Student: The target is a LysR family transcriptional regulator from Pseudomonadota, possibly just one domain of it. What kind of protein is that?
Target sequence: MEIDEDMTLKKIQTVLAFMRCGNLSKTAAEMQLSNVSVHKALHSLESALRCPLFKNEGRNLIPLKSAYVFEERAQKIVQDIFITVNKTREA

Tutor: LysR-type regulators are bacterial proteins that bind DNA and switch genes on or off. The site here is mostly helical: Q13, L16, A17 and R20 lie on one stretch, E30 and M31 on another, and Q75 to E90 supply the rest. Q32 sits in a loop. The surface mixes greasy residues, such as L16, F82 and I83, with polar and charged ones.

Student: And the binder is a nanobody of 125 residues, numbered sequentially rather than by an antibody scheme.
Starting design: QVQLVESGGGSVQAGGSLRLSCAASGKTSNIFLLGWFRQAPGKEREGVAALNRVLGTTYYADSVKGRFTVSLDNAKNTVYLQMNSLKPEDTALYYCAASSNFGGYLGSAEDYDYWGQGTQVTVSA

Modelled complex:
């Protein structure tokens, strides 16, 4: 199974920031994005994974167990990407 | 291993502005968090503003929201604190701090590994 090309680093970062912040508005503020952009990134990543990460409860997005699994694995991936970039620049 | 050098402190009247700089050098490739803390005489050190370099998220203490802005120049490994609308209660020694703890809280001093010497900010009424 190929990795979907619509699964971008920016969308992964946005999901991780949402998991830390807990709501769309705080996430958007901390990432200097609009609420619409954050919401769109979350759902675009779900679509790319073909797996729901969040459910709606009224106006709130609530993480499912799949979101926590994703978070645990994805945090390591983004850290390694960041370290790789920095070490490459120091070469 | 990581050295942090602050600059830009000084004296200013209330309502004024200052811009602090913190140059990071050494082995910075795994430094994920960068931030500013302050300590006023007789008070505990408190988080002011910080950022996560990996996620691009920021933290601000409630007392400084809307007045202070933290930013990063990745090319120079330099973090900045733009301080506008300064008040006498902003008077403190300002420290730059860095952390390799990705899971750390941006505003929590205990999660930071490296500290600068501090730069004094004095705001007169």
């Amino acid at each position: 199974m190929e990795i979907d090309e619509d699964m971008t680093l920016k969308k992964i970062q946005t999901v991780l920031a949402f998991m830390r912040c807990g709501n769309l508005s705080k996430t958007a503020a901390e990432m200097q994005l609009s609420n619409v952009s954050v919401h769109k990134a979350l759902h675009s990543l779900e679509s790319a994974l073909r797996c729901p990460l969040f459910k709606n409860e009224g106006r709130n997005l609530i993480p499912l167990k799949s979101a926590y699994v994703f978070e645990e694995r994805a945090q390591k991936i983004v850290q390694d990407i960041f370290i790789t970039v920095n070490k490459t620049r120091e070469a | 291993q990581v050295q942090l050098v602050e600059s830009g402190g000084g004296s200013v009247q209330a309502g004024g502005s200052l811009r602090l700089s913190c140059a990071a050098s050494g082995k910075t490739s795994n430094i994920f968090l960068l931030g500013w803390f302050r300590q006023a005489p007789g008070k505990e050190r408190e988080g002011v503003a910080a950022l996560n370099r990996v996620l691009g998220t920021t933290y601000y203490a409630d007392s400084v929201k809307g007045r202070f802005t933290v930013s990063l120049d990745n090319a120079k490994n330099t973090v900045y604190l733009q301080m506008n609308s300064l008040k006498p209660e902003d008077t403190a020694l300002y420290y730059c701090a860095a952390s390799s703890n990705f899971g750390g809280y941006l505003g929590s001093a205990e999660d930071y590994d490296y500290w600068g010497q501090g730069t004094q900010v004095t705001v007169s009424a």

Tutor: In its modelled complex, CDR1 places F32 against the target's Q79, F82 and I83. CDR2 sets L55 on L16 and T57 on E30, while CDR3 rests F102 on Q75 and Q79. Keep in mind that all structures and outcomes here are computed; no binding has been measured.

Student: The first mutant combines S29D in CDR1 with R53N in CDR2. S29 makes a backbone hydrogen bond to the target's N86, and R53 lies against F82. What happens?

Tutor: It ranks far lower than the baseline, which stays as it is. The model no longer places either new residue dependably, so both old contacts are in doubt. D29 puts a negative charge where a small neutral side chain sat, which may be part of the cost, but the pair can't be separated.

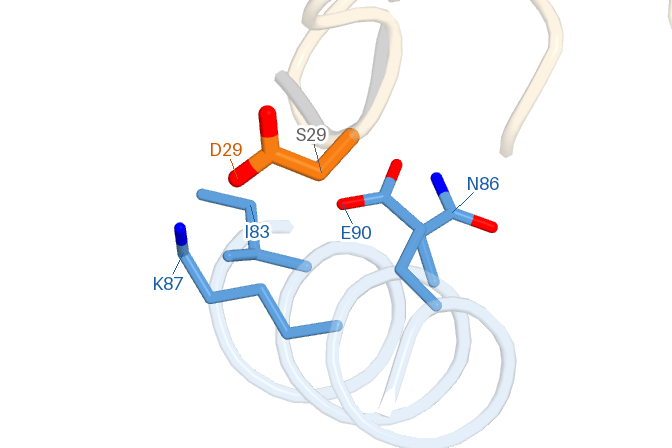
Close-up of S29D laid onto the earlier design's pose, with the old side chain gray, the new one orange and target residues I83, N86, K87 and E90 blue. Here and below, any dashes link polar atoms that lie close in one sampled model; only those that persist from model to model count as bonds in the text.

Student: Next is a double tyrosine mutant, F32Y and L55Y. F32 covers Q79, F82 and I83 on the target, and L55 covers L16.

Tutor: The calculation strongly disfavors it, and the baseline is kept. Neither tyrosine has a trustworthy position in the model. Tyrosine is larger and more polar than either original residue, so it probably suits these greasy contacts less well. Which substitution matters more is unknown.

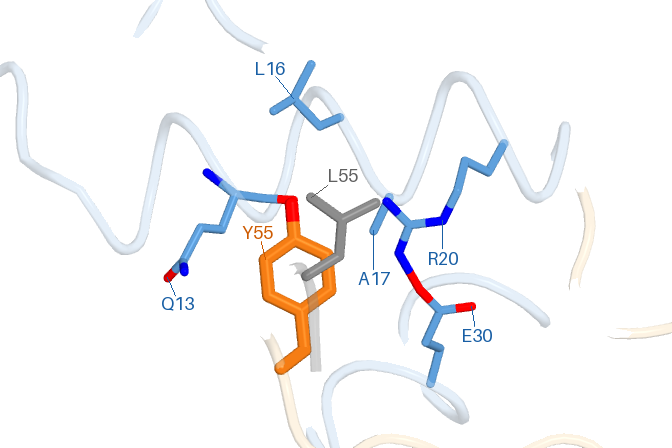
Close-up of L55Y, with target residues Q13, L16, A17, R20 and E30.

Student: What about L106K, in CDR3? L106 has no steady contact with the target.

Tutor: This one is predicted to be very harmful, so L106 remains. The contacts don't explain why: leucine had none to lose, and the lysine's position is too uncertain to read.

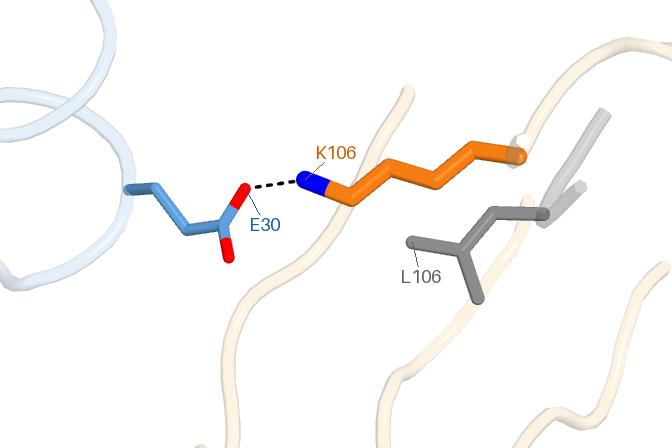
Close-up of L106K, with target residue E30.

Student: Then I31F in CDR1 with T57N in CDR2. I31 only grazes the target's F82, while T57 lies against E30.

Tutor: The mutant falls far below the baseline, which is unchanged. The model loses its grip on both positions. Phenylalanine is bulkier than isoleucine and may crowd the CDR1 contact, though T57N could equally be responsible.

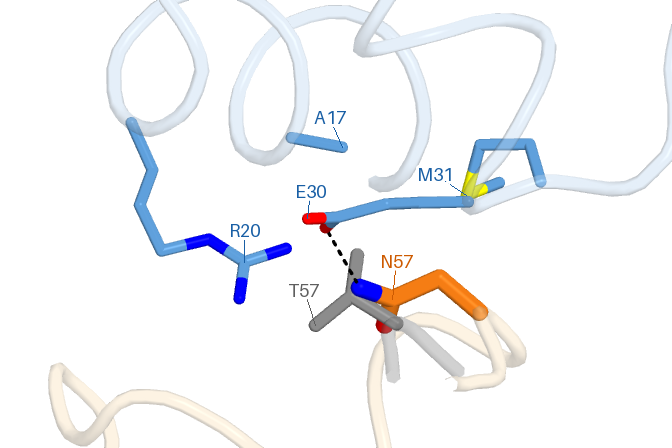
Close-up of T57N, with target residues A17, R20, E30 and M31.

Student: Now a single substitution, L55F, at the CDR2 residue that rests on the target's L16.

Tutor: It is strongly disfavored by the calculation, and L55 stays. With only one change, the predicted loss belongs to this substitution. F55 is greasy too, but has no reliable placement. Its ring is larger than leucine's side chain and may not fit here.

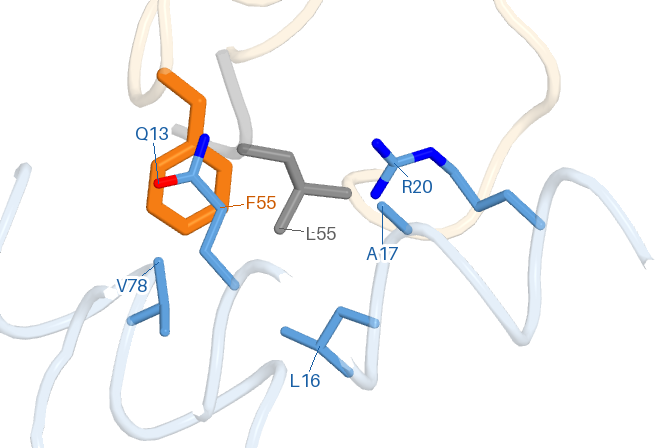
Close-up of L55F, with target residues Q13, L16, A17, R20 and V78.

Student: Another single one in CDR2: T58R. T58 shares a backbone-to-backbone hydrogen bond with the target's E30.

Tutor: It ranks far higher, and R58 joins the baseline. The backbone bond to E30 survives, and R58 adds a hydrogen bond to Q32. Arginine is long and polar, so it can plausibly reach a partner that threonine can't.

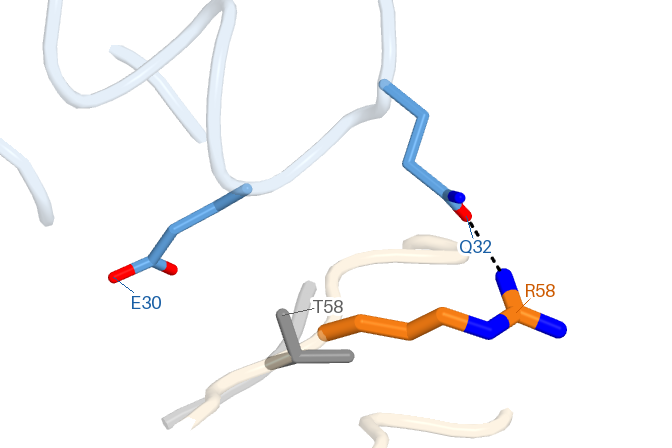
Close-up of T58R, with target residues E30 and Q32.

Student: From that new baseline, consider F102P in CDR3. F102 now has a backbone hydrogen bond to the target's R20 and lies on Q75 and Q79.

Tutor: The prediction is a large loss, so F102 is retained. P102 has no dependable pose, leaving none of those contacts assured. Proline lacks the aromatic ring that covered the two glutamines, which likely contributes.

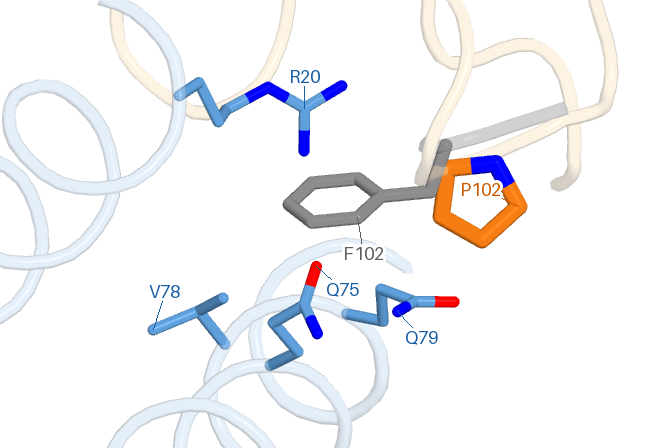
Close-up of F102P laid onto the earlier design's pose, with target residues R20, Q75, V78 and Q79.

Student: Back in CDR1, a mutant pairs T28S with F32L. T28 touches the target's N86 and E90 only lightly, and F32 still covers Q79, F82 and I83.

Tutor: That pair is predicted to be very harmful, and the baseline holds. Neither residue is placed with confidence. Leucine is greasy but not aromatic, so it may cover the F32 patch less well. T28S changes less, yet its share isn't known.

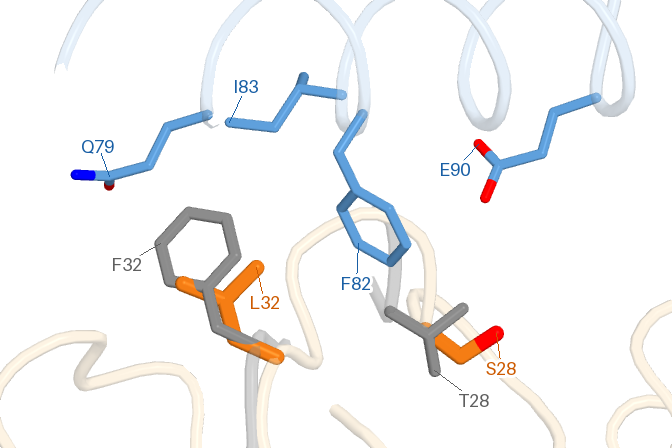
Close-up of F32L and T28S, with target residues Q79, F82, I83 and E90.

Student: Next, S29T comes together with L55F. S29 keeps its backbone bond to N86, and L55 now rests on both Q13 and L16 of the target.

Tutor: It ranks far lower, so neither substitution is adopted. Both contacts become uncertain. L55F was harmful by itself on the starting design, so the larger ring is a plausible culprit here too. Whether S29T adds to the damage can't be told.

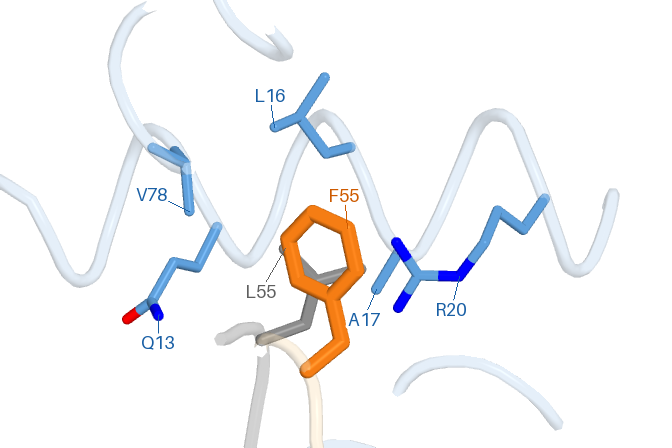
Close-up of L55F, with target residues Q13, L16, A17, R20 and V78.

Student: How about L55I with R58T, both in CDR2? The second puts back the starting threonine.

Tutor: The calculation disfavors the pair by a wide margin, and L55 and R58 both stay. T58 loses the hydrogen bond to the target's Q32 and is left merely brushing E30. I55 keeps L16 but gives up Q13, while T57 gains contact with A17. Losing arginine's reach to Q32 probably accounts for some of the drop, since T58R alone was so helpful; the part played by L55I is unclear.

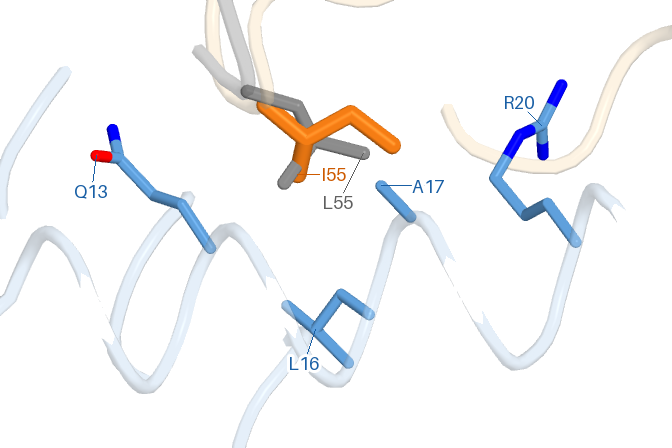
Close-up of L55I, with target residues Q13, L16, A17 and R20.

Student: Then L55M and T57K. L55 sits on the target's Q13 and L16, and T57 on the acidic E30.

Tutor: This mutant is also predicted to be very harmful, and the baseline doesn't move. A lysine near E30 sounds attractive on charge alone, but the model can't place K57 or M55 reliably. Methionine is more flexible than leucine, which may weaken the contact, but the two effects aren't separated.

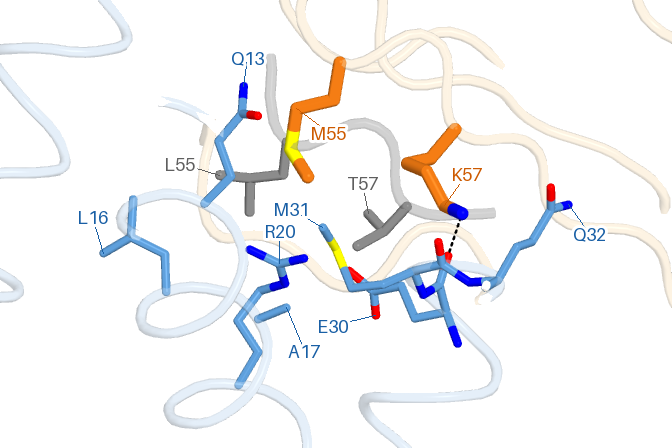
Close-up of L55M and T57K, with target residues Q13, L16, A17, R20, E30, M31 and Q32.

Student: The next mutant joins V54A in CDR2 with L106K in CDR3. V54 has a backbone hydrogen bond to the target's Q13 and lies on V78 and F82. L106 just grazes E30.

Tutor: The pair is favored by the calculation, a plain gain, and both substitutions enter the baseline. A54 keeps the bond to Q13 and the contact with F82, but leaves V78. K106 now lies against E30 and forms a salt bridge with it, as opposite charges can. Elsewhere, S29 picks up K87 and F102 picks up V78.

Student: But L106K was harmful before.

Tutor: It was, as a lone change to the starting design. Here it comes with V54A, on a baseline that already has R58. Nothing tested shows which difference matters.

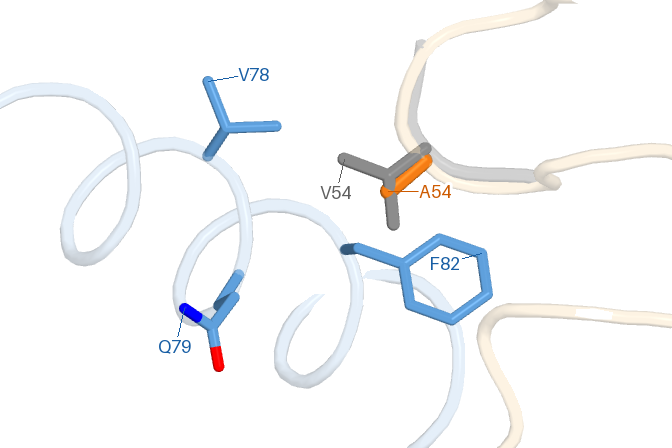
Close-up of V54A, with target residues V78, Q79 and F82.

Student: Now F32I, alone, at the CDR1 residue covering the target's Q79, F82 and I83.

Tutor: It drops far below the baseline, so phenylalanine stays. I32 has no settled place in the model. As a single substitution, it ties the predicted loss to position 32 itself. Isoleucine is greasy but smaller and not aromatic, so greasiness alone seems not to be enough.

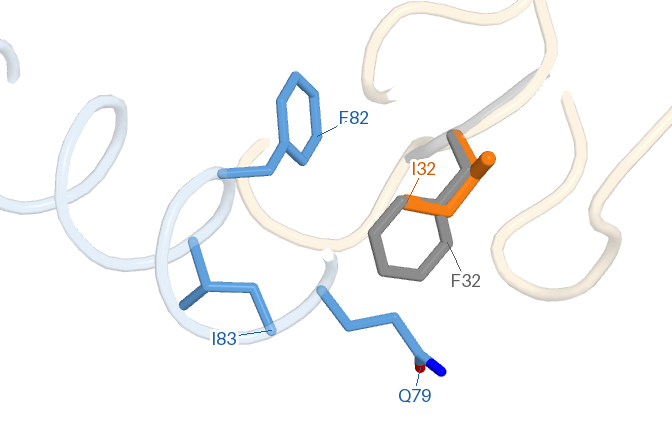
Close-up of F32I laid onto the earlier design's pose, with target residues Q79, F82 and I83.

Student: Two neighbors in CDR2 come next: G56F and T57S. G56 touches the target's E30 and M31 lightly, and T57 rests on E30.

Tutor: Together they are predicted to be very harmful, and neither is kept. Yet the direct contacts hardly change: F56 still makes only light contact, and S57 still rests on E30. What disappears is the contact between L55 and the target's R20. Swapping glycine for a large ring may disturb the loop around it, but T57S can't be excluded.

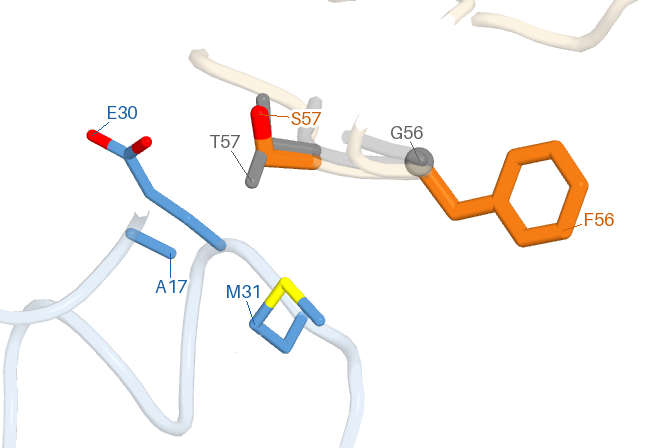
Close-up of T57S and G56F, with target residues A17, E30 and M31.

Student: What about Y105E with E110K in CDR3? Neither position has a steady contact with the target.

Tutor: The mutant ranks higher, a plain improvement, and becomes the baseline. The contacts don't explain it, because E105 and K110 don't steadily touch the target either. Both substitutions alter charge, but how that helps, and which one does, stays open.

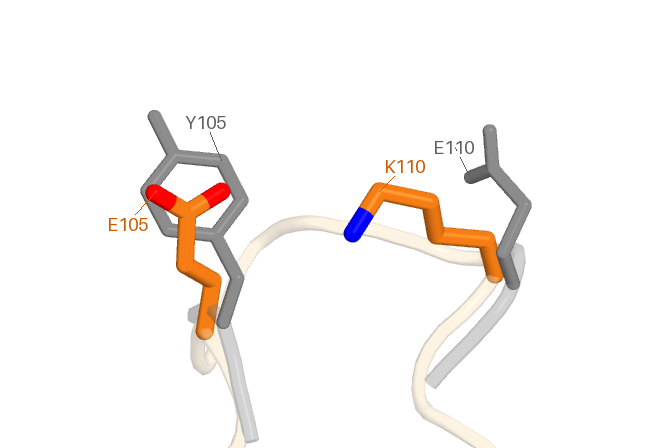
Close-up of Y105E and E110K, where no target residue is close enough to be drawn.

Student: Next, I31V in CDR1 with G103I in CDR3. I31 brushes the target's F82, and G103 brushes R20.

Tutor: It is strongly disfavored, and the baseline remains. V31 still brushes F82, while I103 leaves R20 and settles against Q75. So a fuller contact appears and the ranking still falls. The added bulk at a glycine may strain CDR3, though I31V could also contribute.

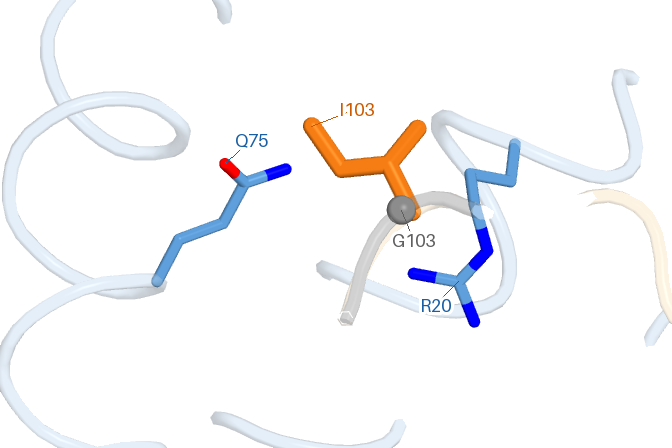
Close-up of G103I, with target residues R20 and Q75.

Student: And R53G, in CDR2? R53 lies against the target's F82.

Tutor: It is predicted to be harmless, ranking about level with the baseline, and it isn't carried forward. G53 has no side chain, so its contact with F82 shrinks to a light touch, and L55 loses its contact with Q13. The even result suggests that R53's side chain contributes little overall.

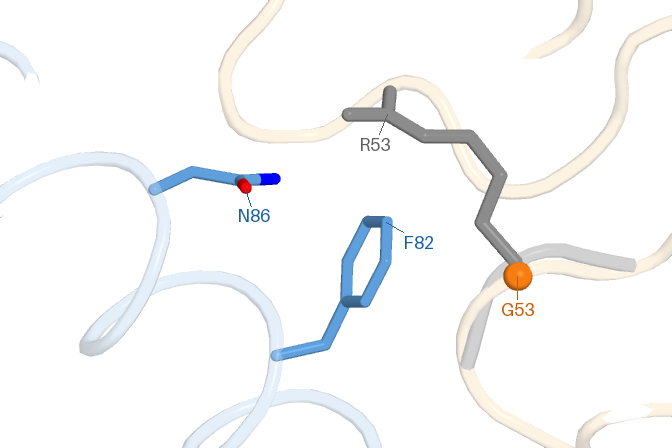
Close-up of R53G, with target residues F82 and N86.

Student: So which design is best overall?

Tutor: The one carrying T58R, V54A, L106K, Y105E and E110K. It is predicted to be far better than the starting design, and its modelled interface is confident.
Final design: QVQLVESGGGSVQAGGSLRLSCAASGKTSNIFLLGWFRQAPGKEREGVAALNRALGTRYYADSVKGRFTVSLDNAKNTVYLQMNSLKPEDTALYYCAASSNFGGEKGSAKDYDYWGQGTQVTVSA

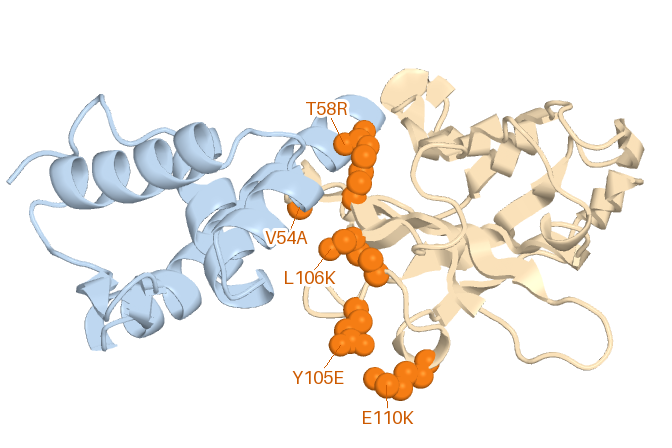
The whole final complex, with the target pale blue, the binder pale orange and the side chains that differ from the start shown as orange spheres.

Student: What does this target want from a binder, then?

Tutor: The predictions favor an aromatic anchor at F32, over the target's Q79, F82 and I83. Isoleucine fails there alone, and leucine and tyrosine fail in pairs. They also favor leucine at L55, against Q13, L16 and R20. Phenylalanine is harmful there by itself; tyrosine, isoleucine and methionine appear only in losing pairs, so their cases are less certain. F102 should keep its ring over Q75, V78 and Q79, and proline is one to avoid.

Student: And the polar side of the site?

Tutor: A long, hydrogen-bonding side chain suits position 58, where R58 reaches the target's Q32; that is the clearest single gain. A positive charge at 106 can pair with E30, but it was favored only alongside V54A and disfavored alone on the starting design. A54 shows that a small residue can serve at 54 while its backbone holds Q13.

Student: Which positions call for caution?

Tutor: S29, whose backbone bonds to N86, and T57, which rests on E30, are best left alone: every mutant changing them ranks far lower, though always with a second substitution. The same doubt covers bulk at G56 and G103. Position 53 looks more tolerant, since glycine is harmless there, although R53N sat in a losing pair. Finally, the charge changes at 105 and 110 are favored together without touching the target, so contacts alone don't account for every predicted gain.